# Swapping side chains on a minibinder for the SUI1 homolog

The target is the protein translation factor SUI1 homolog.

Target sequence: MADICTICGLPRDICTCGAMSKEEQKIIIYTQIGRFKKKITIISGLDPKQVDLRDLQKTLKMRLACGGTVKKDEIWLQGEHKEKVRHILVEEGFKKESIEVR

Starting minibinder: SFEPEYYDNGMDLLDALLIELDLLEEEEEEEEERILERAARYMLRMRGQEEALERMRRHPEYFRRFRRYVEELA

Modelled complex:
């Protein structure tokens, strides 16, 4: 049924997943090429009032087996992980439509 | 440069410094040496020194200079 949120299981008219995403989070996942042709994956647009960035960063580092850190409400990860990060964020409860992979 | 907002141990800080190193422009050699020295100082103060050293071994472009700072500061 299109009226049921697949993340929380509530009807979409009372679901808070979309409201949180629509107003305060537009998540952008992209890479930068650093020195020595190394890629760094950056997760931008996270709201620290709604997301524990330190816990999310640690989850990402563990699942991706990579280094990383939090900088000014962004998560920076060593390596190229754009699609894997998108999948992990969806599993962590972020709405697919609020995530843009560039 | 990064601010140390969400660091709870030296490994998170080491990761931050490694990312900062990878993003430097080539002409920022003095800043590169400052970051390497800072990383060495942090490694010497943290409990996971063996893990920190192993992490740095995975970065051959920095490892020899990093180890030299560790030896000088130890």
């Amino acid at each position: 049924m299109a009226d049921i949120c697949t993340i929380c299981g509530l009807p979409r008219d009372i679901c808070t997943c979309g409201a949180m995403s629509k107003e305060e989070q537009k998540i952008i996942i992209y890479t930068q090429i650093g020195r020595f042709k190394k890629k760094i994956t950056i997760i931008s647009g996270l709201d620290p009032k709604q997301v524990d960035l330190r816990d999310l960063q640690k989850t990402l580092k563990m699942r991706l087996a990579c280094g990383g850190t939090v900088k000014k409400d962004e998560i920076w990860l060593q390596g190229e992980h754009k699609e894997k990060v998108r999948h992990i964020l969806v599993e962590e409860g972020f709405k697919k439509e609020s995530i843009e992979v560039r | 440069s990064f601010e140390p907002e969400y660091y709870d141990n030296g490994m998170d800080l080491l990761d931050a410094l490694l990312i900062e190193l990878d993003l430097l422009e080539e002409e920022e050699e003095e800043e590169e040496e400052r970051i390497l020295e800072r990383a060495a100082r942090y490694m010497l103060r943290m409990r996971g020194q063996e893990e920190a050293l192993e992490r740095m071994r995975r970065h051959p472009e920095y490892f020899r200079r990093f180890r030299r700072y560790v030896e000088e500061l130890a």

Every structure and outcome here comes from a prediction model, and nothing is measured in an assay.

## 1. L24I

We begin with L24I, which is predicted to weaken binding sharply. The binder's Leu24 sits in a loop and only grazes the target's Arg35, yet with isoleucine the model finds no reliable placement for the binder. So faint a contact explains little, though branching next to the backbone may disturb the loop.

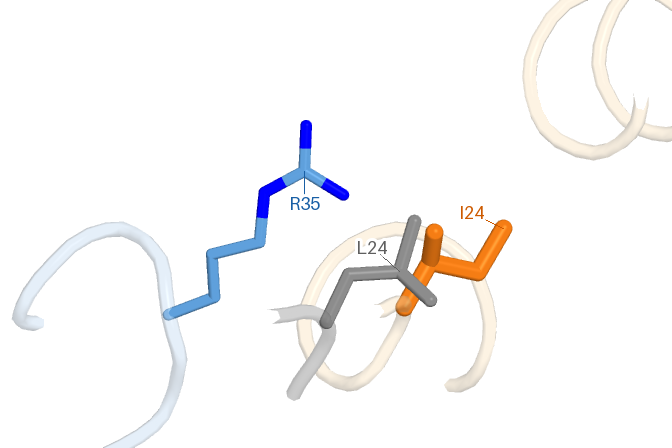
L24I near the target's Arg35, with the old side chain gray, the new one orange and target residues blue. Dashes in these pictures mark polar contacts in a single prediction; the text counts only contacts that most of the models share.

## 2. Y6F

The swap Y6F is expected to reduce affinity greatly. The binder's loop residue Tyr6 rests against the target's Val70, and with phenylalanine the docking becomes uncertain. Notice that the ring survives and only the hydroxyl goes. That group may matter, but the contact with valine doesn't tell us why.

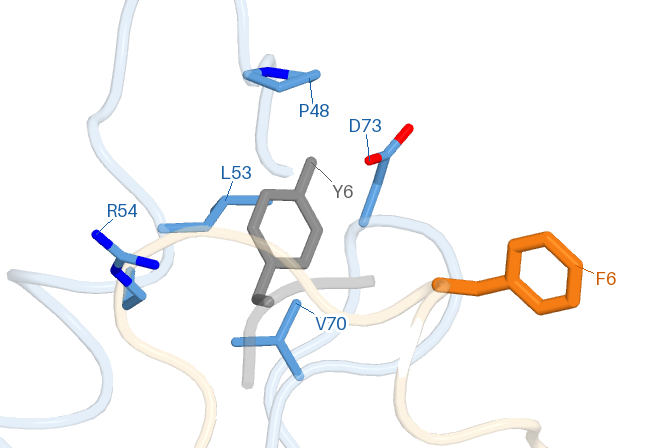
Y6F laid onto the earlier pose, with target residues including Leu53, Arg54, Val70 and Asp73.

## 3. E3D and Q49F

Together, E3D and Q49F are predicted to strengthen binding. Neither binder position, 3 in a loop or 49 in the third helix, holds a steady contact with the target before or after. Elsewhere, the binder's Asp22 now leans against the target's Lys38, and its Tyr62 gains a hydrogen bond to the target's Arg35. The effect looks indirect, and we can't divide the credit. This candidate becomes the parent sequence, our baseline for comparison.

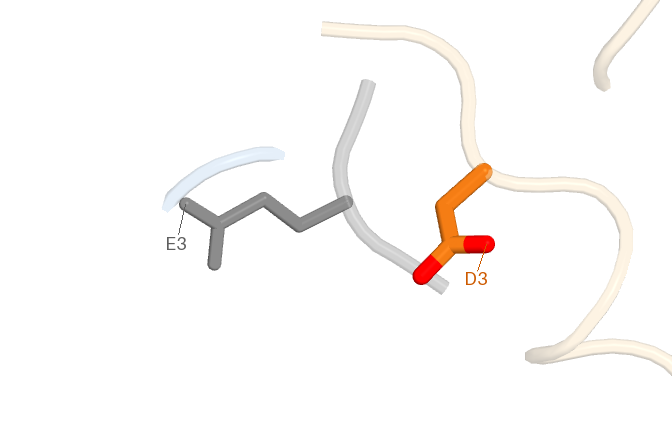
E3D, with the old binder laid onto the new pose and no target residue close enough to draw.

## 4. L21V

Next comes L21V, and it is computed to be unfavorable. Leu21, in the binder's first helix, hydrogen bonds to the target's Arg35 through its backbone, and valine keeps that bond. The contacts therefore leave the loss unexplained. Valine's lower preference for helices is one possibility. We keep leucine.

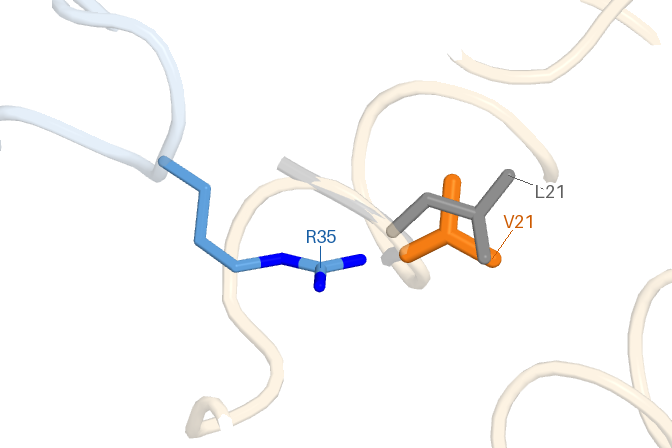
L21V beside the target's Arg35.

## 5. S1E

With S1E, predicted affinity is essentially unchanged. Ser1, at the binder's tip, brushes the target's Lys71 and Lys72, while glutamate brushes only Lys71. An acid near lysines sounds attractive, but no salt bridge forms, perhaps because a chain end is too mobile. The parent sequence stays as it is.

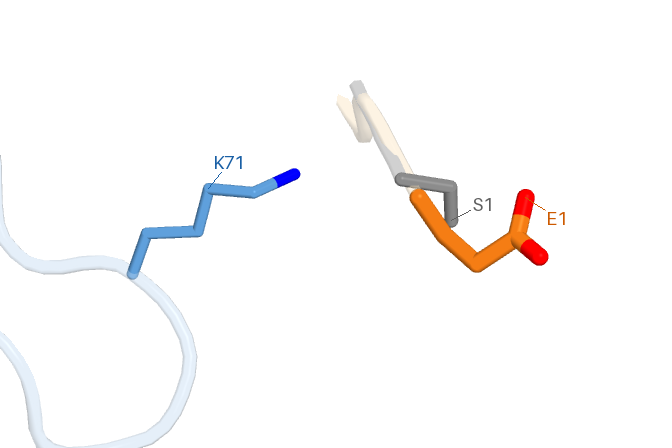
S1E near the target's Lys71.

## 6. E32A and H59Y

This candidate combines E32A with H59Y and is expected to reduce affinity substantially. In the parent sequence, Glu32 of the second helix forms a salt bridge with the target's Arg35, and the loop residue His59 lightly touches the target's Lys38. The candidate has no dependable docked structure. Alanine cannot make that bridge, but the bulkier tyrosine could also be responsible.

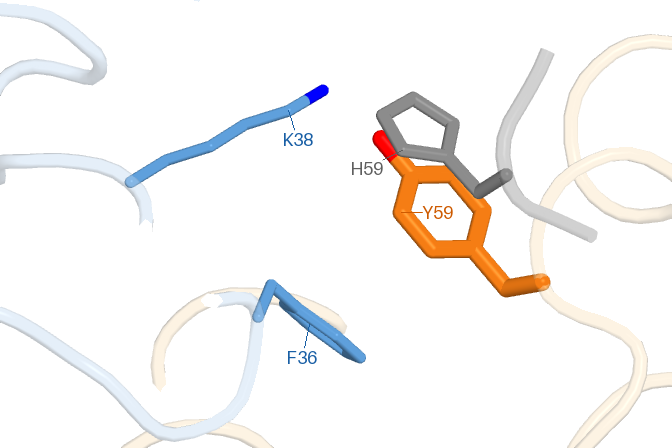
H59Y with the target's Phe36 and Lys38.

## 7. D22A and Y62E

Pairing D22A with Y62E is predicted to weaken binding severely. In the binder's first helix, Ala22 keeps the backbone hydrogen bond to the target's Arg35 but loses aspartate's packing and salt bridge with the target's Lys38. In the binder's loop, Glu62 picks up a bridge to that lysine, while giving up tyrosine's hydrogen bond to Arg35 and its contact with the target's Phe36.

The damage spreads. The binder's Glu61 lets go of Phe36 and Lys38, and its Asp15 loses a hydrogen bond to the backbone of the target's Gly68. A new charge pair apparently cannot replace this network.

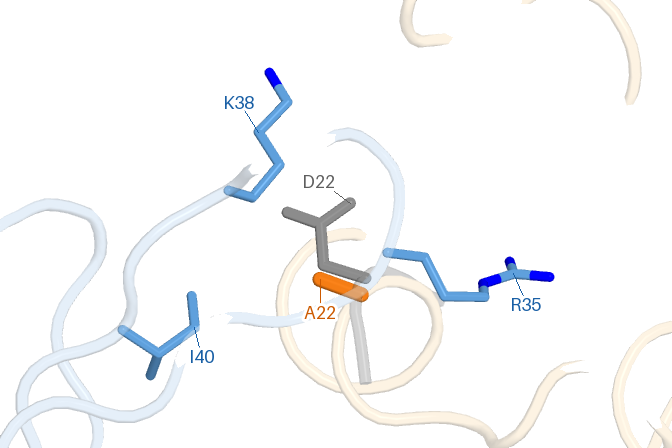
D22A with the target's Arg35, Lys38 and Ile40.

## 8. Y7S and E61F

Now take Y7S with E61F, a combination computed to be highly unfavorable. Both are loop positions in the binder. Tyr7 hydrogen bonds to the target's Thr69, and Glu61 lies against the target's Phe36 while pairing with its Lys38. After the swaps, the model cannot place the binder with confidence. Serine may be too short and phenylalanine has no charge, so either could contribute.

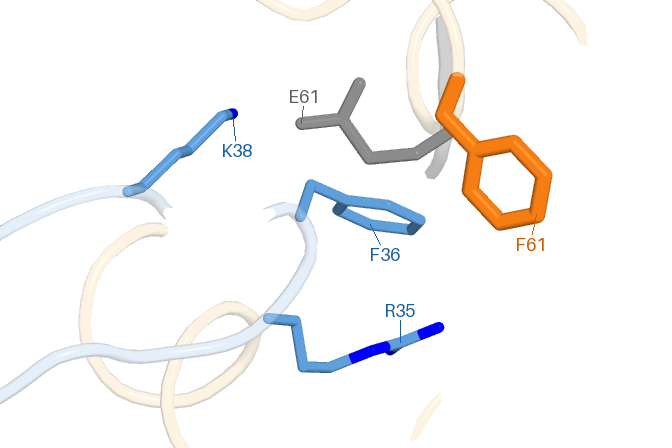
E61F with the target's Arg35, Phe36 and Lys38.

## 9. Y7I and E32Q

The swaps Y7I and E32Q are expected to reduce affinity. The binder's Ile7 has no hydroxyl for the target's Thr69 and makes no lasting contact. Its Gln32 still reaches the target's Arg35, but with a hydrogen bond in place of the salt bridge. The binder's Leu21 and Tyr62 also lose their hydrogen bonds to that arginine, suggesting that these contacts depend on one another.

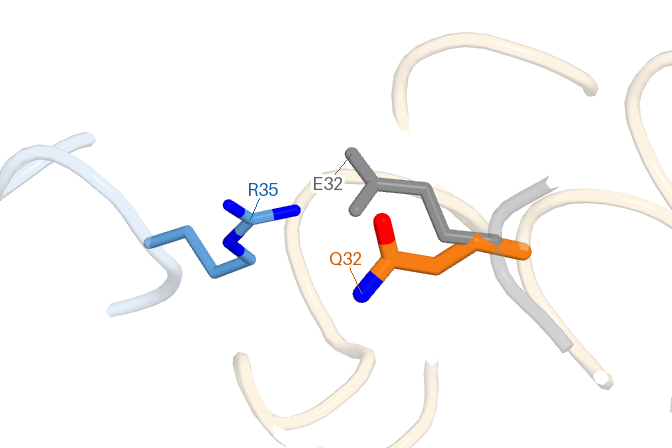
E32Q beside the target's Arg35.

## 10. L17F and E37R

A large drop in affinity is predicted for L17F with E37R. These positions, in the binder's first and second helices, have no steady target contact in either version. Yet the salt bridge from the binder's Glu20 to the target's Lys71 disappears. A larger ring or a reversed charge might shift the helices, though the contacts don't establish that.

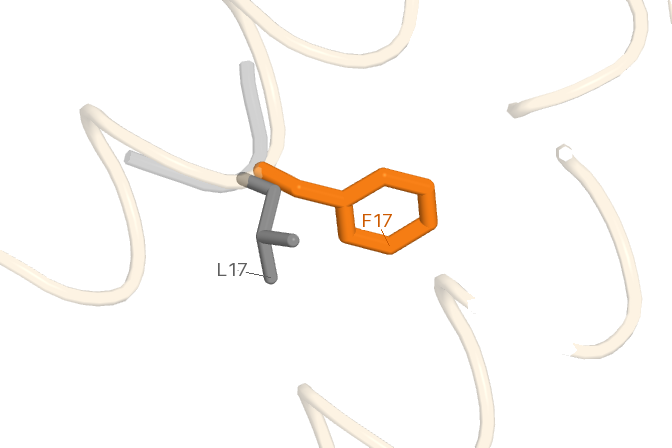
L17F, with no target residue close enough to draw.

## 11. L24E and E32K

Here L24E accompanies E32K, and the pair is predicted to weaken binding drastically. The binder's Leu24 and Glu32 both lie by the target's Arg35, one just touching it and the other forming a salt bridge. No convincing complex emerges for this candidate. Lysine would plausibly repel the arginine, but position 24 has already proved sensitive on its own.

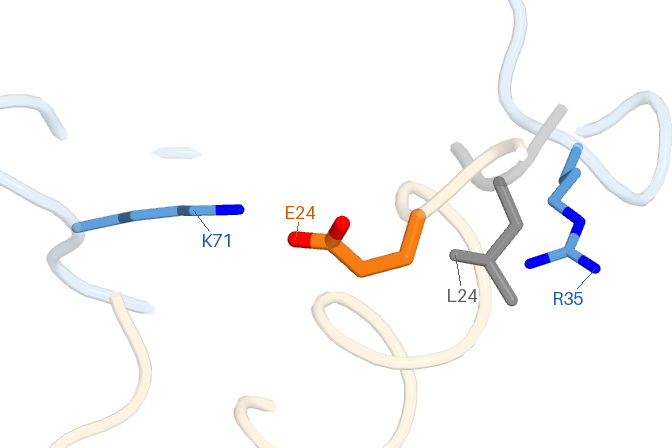
L24E with the target's Arg35 and Lys71.

## 12. I19H

On its own, I19H is computed to be strongly unfavorable. From the binder's first helix, Ile19 nestles against the target's Gly68, Trp76 and Gln78. Glycine leaves room on the strand surface, and tryptophan offers a broad nonpolar face. Histidine, flat and more polar, probably fits this spot poorly, and the predicted docking becomes unreliable.

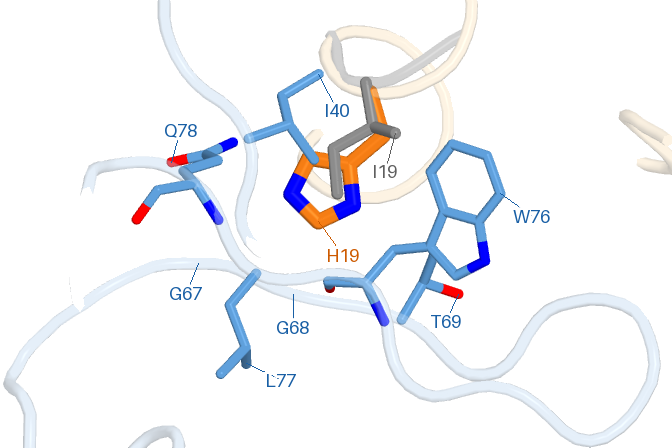
I19H laid onto the earlier pose, with target residues including Ile40, Gly68, Trp76 and Gln78.

## 13. H59F

H59F is expected to reduce affinity by a wide margin. Histidine and phenylalanine at this binder loop position both just skim the target's Lys38, so the contacts offer no explanation. Recall that tyrosine here was also part of an unfavorable candidate. The loop may prefer a smaller, polar ring.

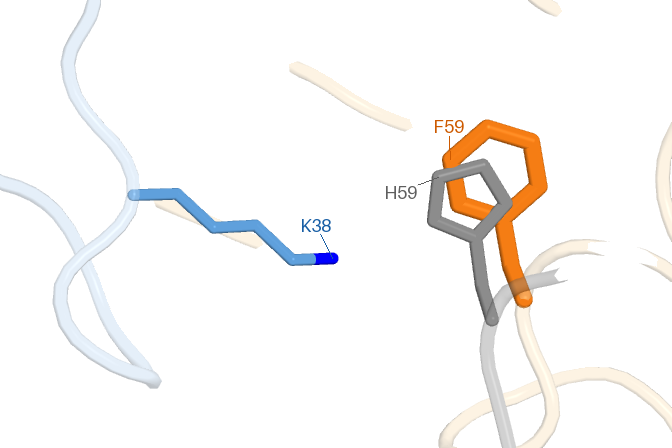
H59F near the target's Lys38.

## 14. A16V and E61M

For A16V with E61M, the computed effect is very unfavorable. The binder's Ala16, in the first helix, sits against the target's Thr69, where valine may be too bulky. Methionine at binder position 61 might still cover the target's Phe36 but cannot form glutamate's salt bridge with Lys38. With no trustworthy complex to inspect, we can't separate these explanations.

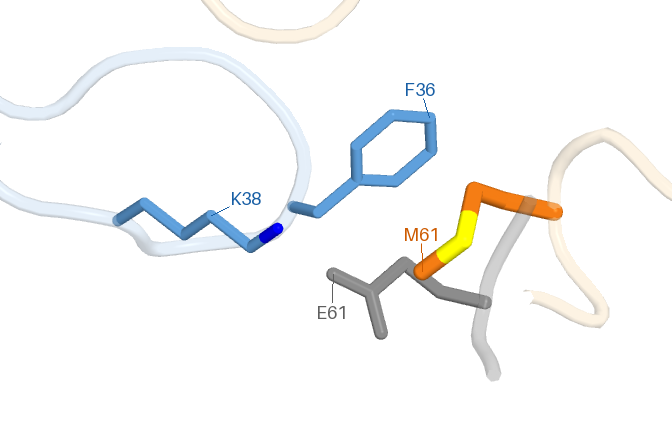
E61M with the target's Phe36 and Lys38.

## 15. E20D and E61Q

Two conservative swaps, E20D and E61Q, are together predicted to weaken binding. In the binder's first helix, the shorter Asp20 keeps the salt bridge to the target's Lys71. The binder's Gln61 stays against the target's Phe36 but loses the bridge to Lys38, and its Asp22 loses its own bridge to that lysine. This points toward the charge at 61, although neither swap is tested alone.

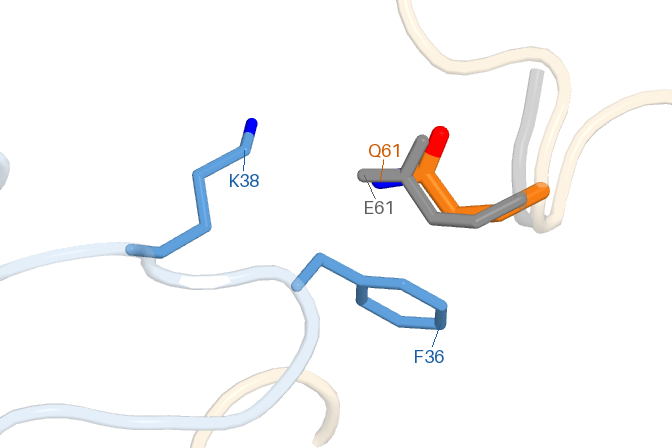
E61Q with the target's Phe36 and Lys38.

## 16. L18V

The swap L18V is expected to enhance affinity. Leu18, in the binder's first helix, only grazes the target's Gln78, and valine grazes both Gln78 and Lys38. A shorter side chain may let the helix settle more comfortably, but such light contacts don't fully explain the gain. This candidate becomes the parent sequence.

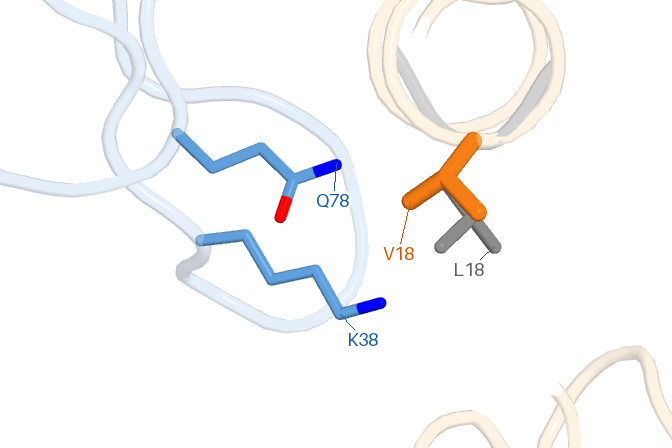
L18V with the target's Lys38 and Gln78.

## 17. V18L and F49Q

Reverting with V18L and F49Q is predicted to weaken binding greatly. The binder gives up valine's light touch on the target's Lys38 and Gln78, along with a phenylalanine that has no steady target contact, and its placement becomes uncertain. Since the earlier parent sequence did dock with Leu18 and Phe49, we can infer that Phe49 may help, perhaps by supporting the binder's fold.

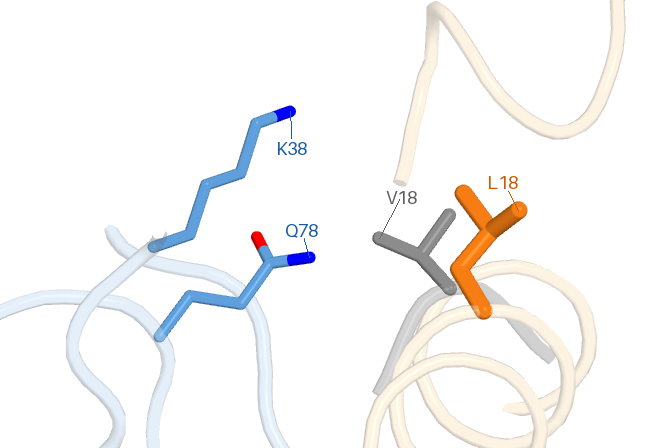
V18L with the target's Lys38 and Gln78.

## What the predictions favor

The best design is candidate 16, carrying E3D, L18V and Q49F. It is predicted to bind far more strongly than the starting design, with a confidently modelled interface.

Final sequence: SFDPEYYDNGMDLLDALVIELDLLEEEEEEEEERILERAARYMLRMRGFEEALERMRRHPEYFRRFRRYVEELA

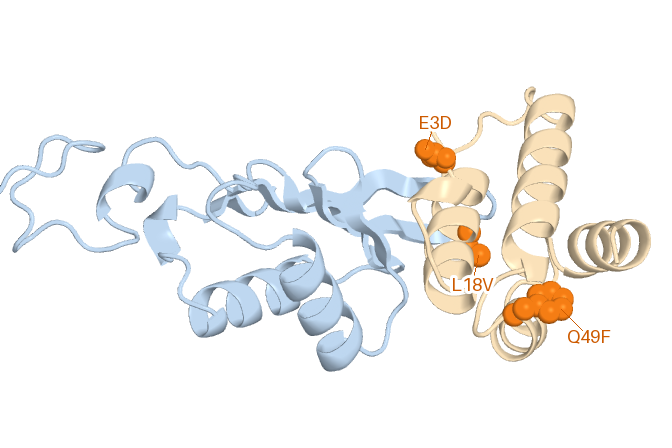
The final complex, with the target pale blue, the binder pale orange and side chains that differ from the start as orange spheres.

The predictions favor a first helix that lays nonpolar side chains on the target's strands: a small Ala16 against Thr69, Ile19 against Gly68, Trp76 and Gln78, and Leu23 against Ile40 and Trp76.

Around that patch, they favor acids facing the target's positive charges. The binder's Asp12 and Asp15 pair with Lys61, Glu20 with Lys71, Asp22 and Glu61 with Lys38, and Glu32 with Arg35. Binder positions 21 and 22 hold the target's Arg35 through their backbones. Tyrosines complete the interface, with the binder's Tyr7 bonding to Thr69, and its Tyr62 bonding to Arg35 and resting on Phe36.

In the binder, the predictions argue against histidine at 19, phenylalanine at 6 or 59, valine at 21 and isoleucine at 24. They also discourage removing the acids at 22, 32 and 61, though that evidence comes from paired swaps. And they favor keeping Val18 and probably Phe49, even though these make little or no contact with the target.